# Nanobody design against a Cystobacterineae iron chaperone

Target, an iron chaperone from Cystobacterineae: MATKTREPKPIDAYMASLTDPAAKKTLGALRMQLRKLLPGATETISYRMPTFKVDGNAVAGFAFFKTHCGYYPFSGGVVPVLKAELDGYTTSKSGITFLPDEPLPAKLVKKLVQARLAEIATRAKKPAVAKKKALPTRRVTDAAVKRGHRT

Starting nanobody, numbered sequentially like the target: QVQLVESGGGLVQAGGSLRLSCAASGRTSSIKRMGWFRQAPGKERESVAAISWILGITHYADSVKGRFTISRDNSKNTVYLQMNSLKPEDTAVYYCAAKRPSIDLGESAYNYWGQGTQVTVSS

Structure prediction before any mutation:
Amino acid sequence: MATKTREPKPIDAYMASLTDPAAKKTLGALRMQLRKLLPGATETISYRMPTFKVDGNAVAGFAFFKTHCGYYPFSGGVVPVLKAELDGYTTSKSGITFLPDEPLPAKLVKKLVQARLAEIATRAKKPAVAKKKALPTRRVTDAAVKRGHRT
Amino acid sequence: QVQLVESGGGLVQAGGSLRLSCAASGRTSSIKRMGWFRQAPGKERESVAAISWILGITHYADSVKGRFTISRDNSKNTVYLQMNSLKPEDTAVYYCAAKRPSIDLGESAYNYWGQGTQVTVSS
């Protein structure tokens, strides 16, 4: 039986392709931190960049672009919510740009991940059908039985 | 919020050496890069050397490569500038500066500045 954590990941090839030593070290450390913050996340490539997904939702991604790195929460809502914590950083609504030898602090990465997870959780609560669809056998059975059941 | 104090300036003959120190205090955890700048009389302030705080990657102005060495001691929140083979044109006020997060590497990206220390190289 193959170990759950030892299968090749698409991100492995991306990391091996990095020739800038600072970017390789910084993004390698970021990848390991994201594994700790998102146990069980799918590590994949989306939009040509390393991406961590939870239940089909992109939570965090990163990339190297010649002279700088980027961190992407896959939402226009995360960076604005953390404006104070991102004071001095180069940002857009879609992400944070940083130099390869100036890694994002671990506390900041944690806040970015938590803000995105909170956003995803809020979106999942709004569609009650989507929440019940995540438990389809119980909801279908309960709905049919409870309409005609005695107390 | 971050204070920088330079020391080690002075008068030295051409060919001589000086070691500048810059001690950082306050909320130093926000420092991403430290640098030395200098300003000679009647000239614009210019970058001399810089070092990234976490990875220790160094950069130098062409005019000082091979003669100056920047280093850091993260346990003391201090950077050093070892200046060897000094020339009269190295005469300037030397400023320590600290950079907060930004992809801009220019002088405007440096948010915190020391008061400067005079270096005078006599011929």

All structures and binding changes here are computed predictions, not laboratory measurements.

## CDR1 and CDR2

With binder Lys32 to Ala, predicted affinity rises. Lys32 in CDR1 lies against target Glu102 and hydrogen-bonds to the backbone of target Pro103. Alanine keeps only the Glu102 contact, but binder Arg33 now also rests against Glu102, and binder Ser52 bonds to the backbone of target Asp101. The shorter side chain may let its neighbours settle closer. This variant becomes the current lead.

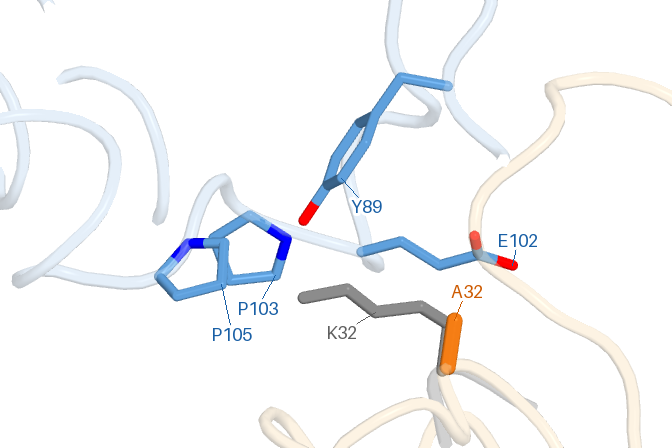
Lys32 to Ala near target Glu102 and Pro103, with the old side chain gray, the new one orange and target residues blue. Here and below, any dashes link polar atoms that lie close in one sampled model; the text goes by what most predictions agree on, which may be fewer bonds.

After Leu55 to Thr in CDR2, the modelled interface is about as stable as before. Leucine touches target Lys25, Asp101 and Pro103. Threonine gives up Lys25 but hydrogen-bonds to the Asp101 backbone, apparently an even trade. The lead is unchanged.

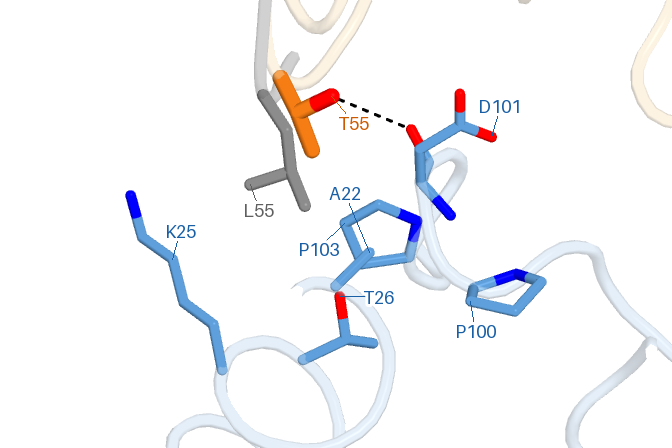
Leu55 to Thr near target Lys25, Asp101 and Pro103.

For Leu55 to Glu, predicted affinity worsens. Glutamate forms a salt bridge with target Lys25 and reaches Ala22, but leaves Pro103. It also sits against the target's acidic Asp101, where repulsion could outweigh the new bridge.

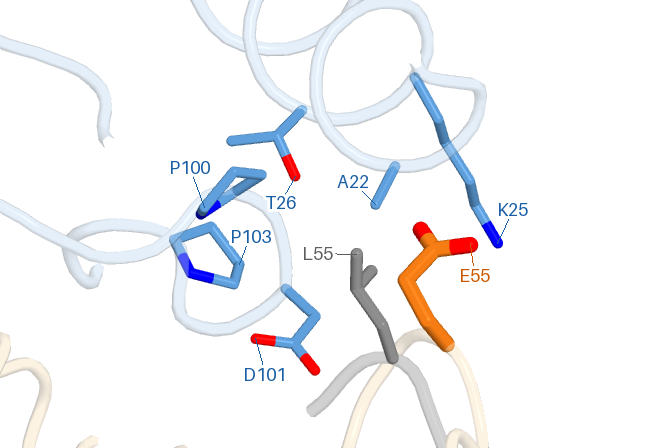
Leu55 to Glu near target Ala22, Lys25 and Asp101.

## CDR2 and CDR3

With Ser52 to Thr, Pro101 to Ile and Ile103 to Phe, predicted affinity falls sharply. In the lead, Ser52 bonds to target Asp101, binder Pro101 lies against target Gly88 and Tyr89, and Ile103 covers target His68, Thr90, Thr97, Phe98 and Leu99. The variant has no reliable binding arrangement, so the loss cannot be traced to one substitution.

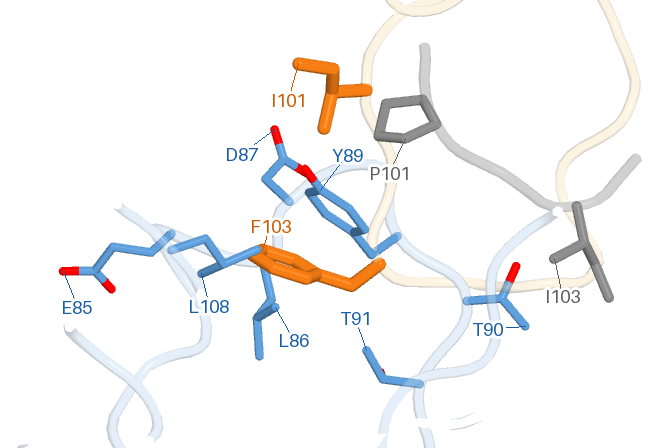
Ile103 to Phe and Pro101 to Ile, overlaid on the earlier pose near target Tyr89 and Thr90.

After Leu55 to Phe, Pro101 to Ser and Leu105 to Gly, the modelled interface is much less stable. Again the binder's placement is uncertain. Serine removes proline's backbone restraint and glycine removes the side chain touching target Leu99. Either might loosen CDR3, though the added bulk at 55 could also matter.

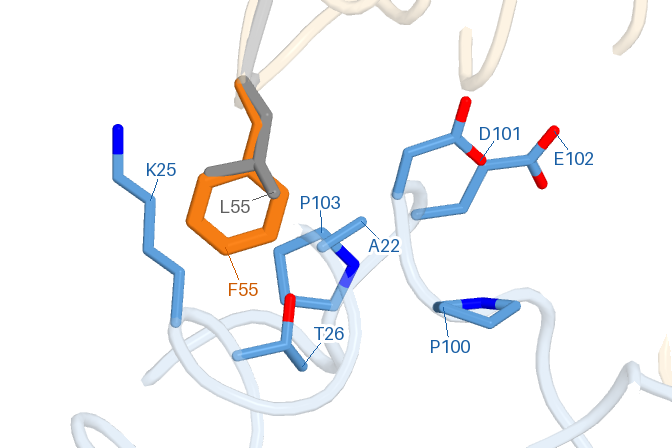
Leu55 to Phe, overlaid on the earlier pose near target Lys25, Asp101 and Pro103.

Leu55 to His worsens predicted affinity. Histidine gains a hydrogen bond to target Thr26 but, like glutamate, leaves Pro103. Binder Ser52 loses its bond to the target Asp101 backbone, and binder Pro101 and Ser102 let go of target Gly88. Reaching the helix may cost the fit elsewhere.

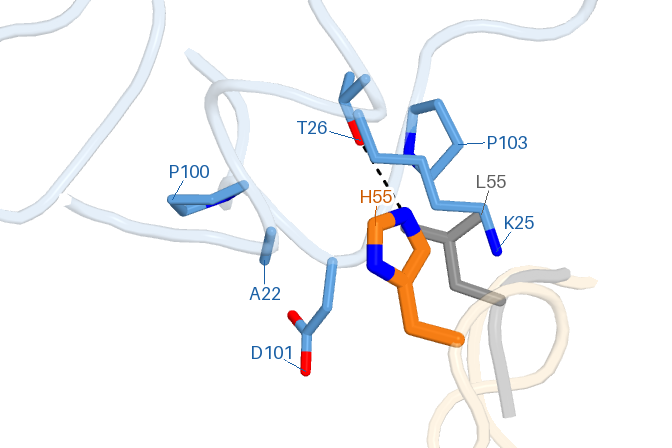
Leu55 to His near target Lys25, Thr26 and Asp101.

With Arg100 to His in CDR3, predicted affinity falls. Arginine forms a salt bridge with target Asp87 and touches Gly88, whereas histidine only grazes target Glu102. The backbone bond between binder Ser102 and Gly88 also disappears. A short, mostly neutral side chain probably cannot hold this edge in place.

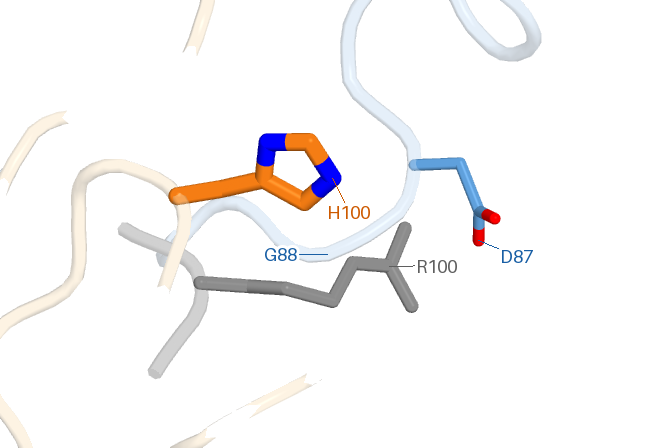
Arg100 to His near target Asp87 and Gly88.

After Ile57 to Thr and Ile103 to Tyr, the modelled interface is far less stable. Threonine keeps isoleucine's contact with target Asp101. Tyr103 retains target His68, Thr90 and Thr97 but loses Phe98 and Leu99, and CDR3 again releases Gly88. A poor fit for the ring is plausible, though it is not tested alone.

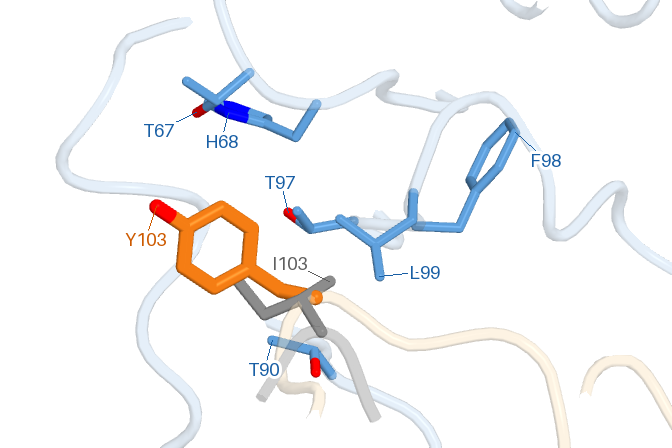
Ile103 to Tyr near target Thr90, Thr97, Phe98 and Leu99.

For Ile54 to Arg, Ser102 to Asn and Ile103 to Val, predicted affinity holds about level. Arg54 keeps target Pro103 and adds Pro105. Asn102 preserves the bond to target Gly88, which uses only backbone atoms. Valine loses target His68 but still covers Thr90, Thr97, Phe98 and Leu99. The lead stays as it is.

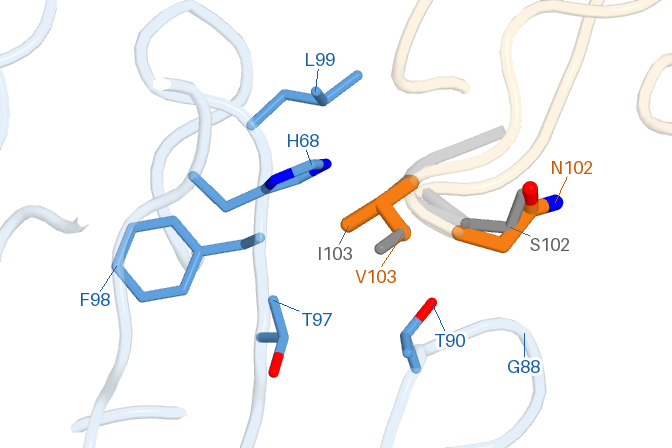
Ile103 to Val and Ser102 to Asn near target Gly88, Thr90 and Leu99.

With Ile54 to Met, Ile103 to Phe and Leu105 to Gln, predicted affinity drops steeply. Methionine keeps target Pro103, and glutamine keeps Leu99 while bonding to Glu102. Phe103, however, loses target Thr90 and Phe98, and binder Ser102 loses its bond to Gly88. That suggests trouble at 103 without isolating it.

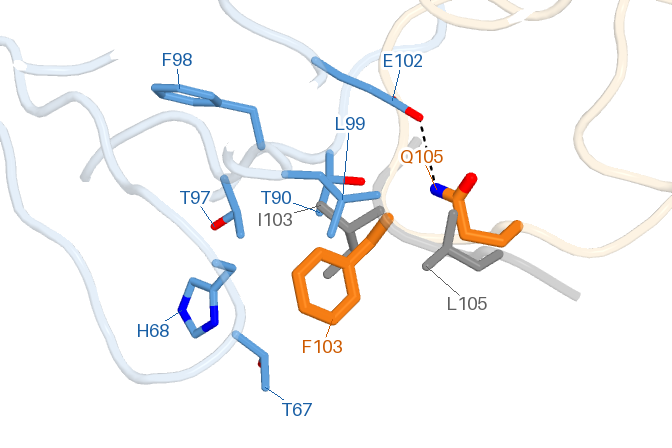
Ile103 to Phe and Leu105 to Gln near target Thr97, Leu99 and Glu102.

After Ser52 to Asp and Leu105 to Val, the modelled interface is much less stable, and no dependable complex emerges. Aspartate would put negative charge beside target Asp101, where serine makes a hydrogen bond. Valine may also be too short to replace leucine against target Leu99.

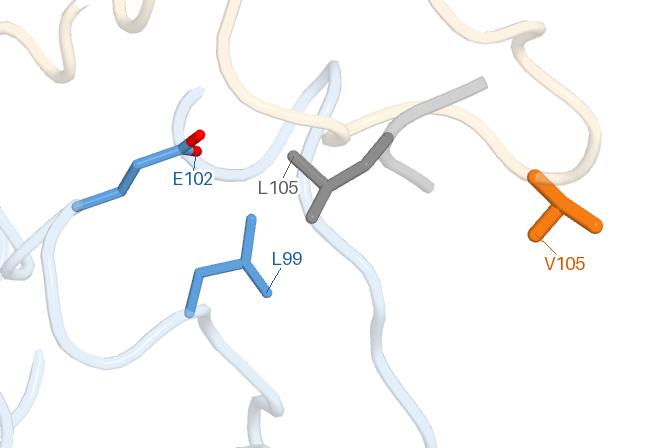
Leu105 to Val, overlaid on the earlier pose near target Leu99 and Glu102.

## The CDR2 tip and the CDR3 loop

For Leu55 to Gly and Ile57 to Tyr, predicted affinity improves. Ile57 touches only target Asp101, but tyrosine spans Ala22, Lys25, Asp101 and Pro103 and hydrogen-bonds to Thr26. Gly55 merely brushes Lys25, while binder Ile54 gains target Pro105. Glycine plausibly makes room for the ring to take over leucine's role. The pair joins Ala32 in the current lead.

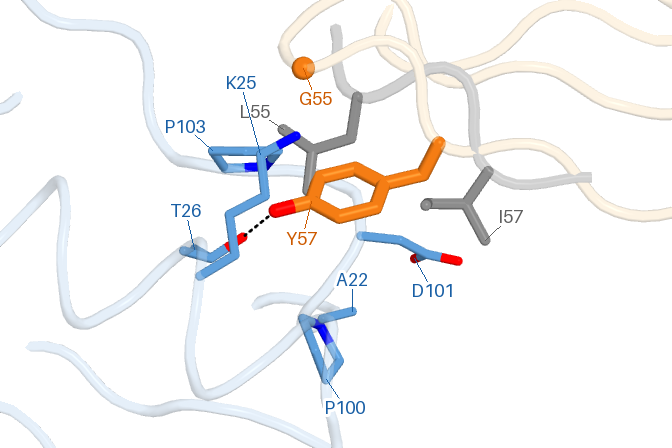
Ile57 to Tyr and Leu55 to Gly near target Ala22, Lys25, Thr26, Asp101 and Pro103.

With Arg100 to Lys, Ile103 to Leu and Asp104 to Gly, predicted affinity rises. Lysine keeps the salt bridge to target Asp87 and adds contact with Gly88. Leucine covers the same target patch as isoleucine, though the backbone bond to Thr90 goes. Asp104 has no lasting contact, and glycine only skims target Leu99. These contacts do not clearly explain the gain, and all three substitutions carry forward.

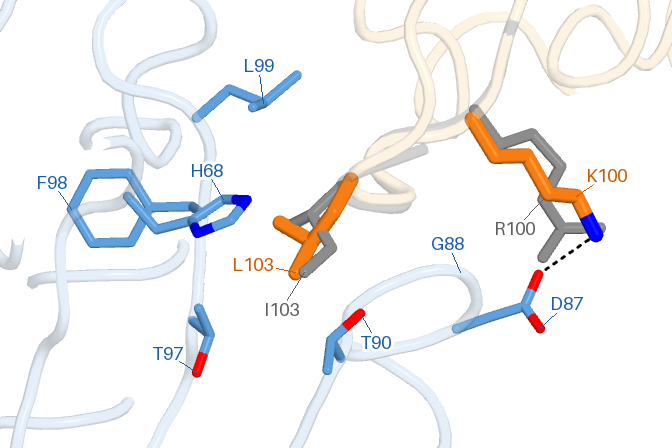
Ile103 to Leu and Arg100 to Lys near target Asp87, Gly88, Thr90 and Leu99.

After Ile54 to Arg and Asn111 to Asp, the modelled interface is about equally stable. Arginine keeps target Pro105 and swaps nonpolar contact with Pro103 for a bond to its backbone. Neither residue at 111 engages the target consistently. The lead is unchanged.

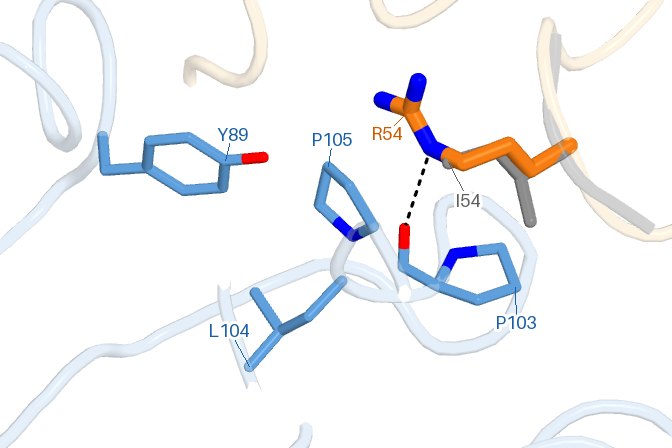
Ile54 to Arg near target Pro103 and Pro105.

For Tyr57 to Phe, Leu103 to Phe and Gly104 to Glu, predicted affinity worsens. Phe57 keeps the ring contacts but, lacking a hydroxyl, loses the bonds to target Thr26. Phe103 keeps leucine's contacts and adds target His68, while Glu104 finds no steady partner. Binder Lys100 and Ser102 detach from target Gly88. Any of the three substitutions could contribute.

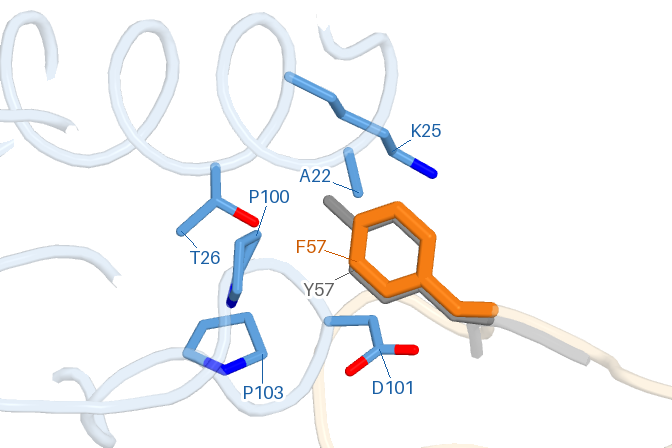
Tyr57 to Phe near target Lys25, Thr26 and Asp101.

## The whole interface

The best design combines Lys32 to Ala, Leu55 to Gly, Ile57 to Tyr, Arg100 to Lys, Ile103 to Leu and Asp104 to Gly. It is predicted to bind far better than the start, with a confidently modelled interface.

Final sequence: QVQLVESGGGLVQAGGSLRLSCAASGRTSSIARMGWFRQAPGKERESVAAISWIGGYTHYADSVKGRFTISRDNSKNTVYLQMNSLKPEDTAVYYCAAKKPSLGLGESAYNYWGQGTQVTVSS

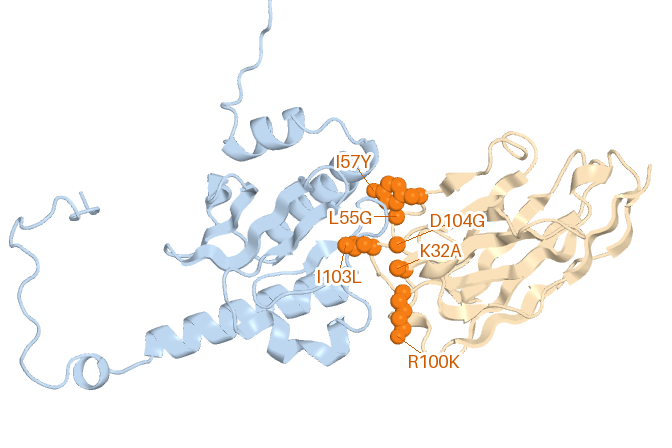
The final complex, with the target pale blue, the binder pale orange and changed side chains as orange spheres.

The predictions favor positive charge facing the target's acidic loops: binder Arg33 against Asp101 and Glu102, Lys99 against Glu102, and lysine or arginine at 100 against Asp87. They also favor alanine at binder position 32, and Gly55 paired with Tyr57, whose ring and hydroxyl link the target's helix to its Asp101 loop.

In CDR3, they favor an aliphatic side chain at 103 over target Thr90 and Thr97 to Leu99, with binder Pro101 and Leu105 retained. The backbone bond from binder 102 to target Gly88 is worth preserving, since several weaker variants lose it.

The predictions argue against histidine at binder 55 or 100 and against acids near target Asp101. Aromatics at binder 103 also look risky, although they appear only alongside other substitutions.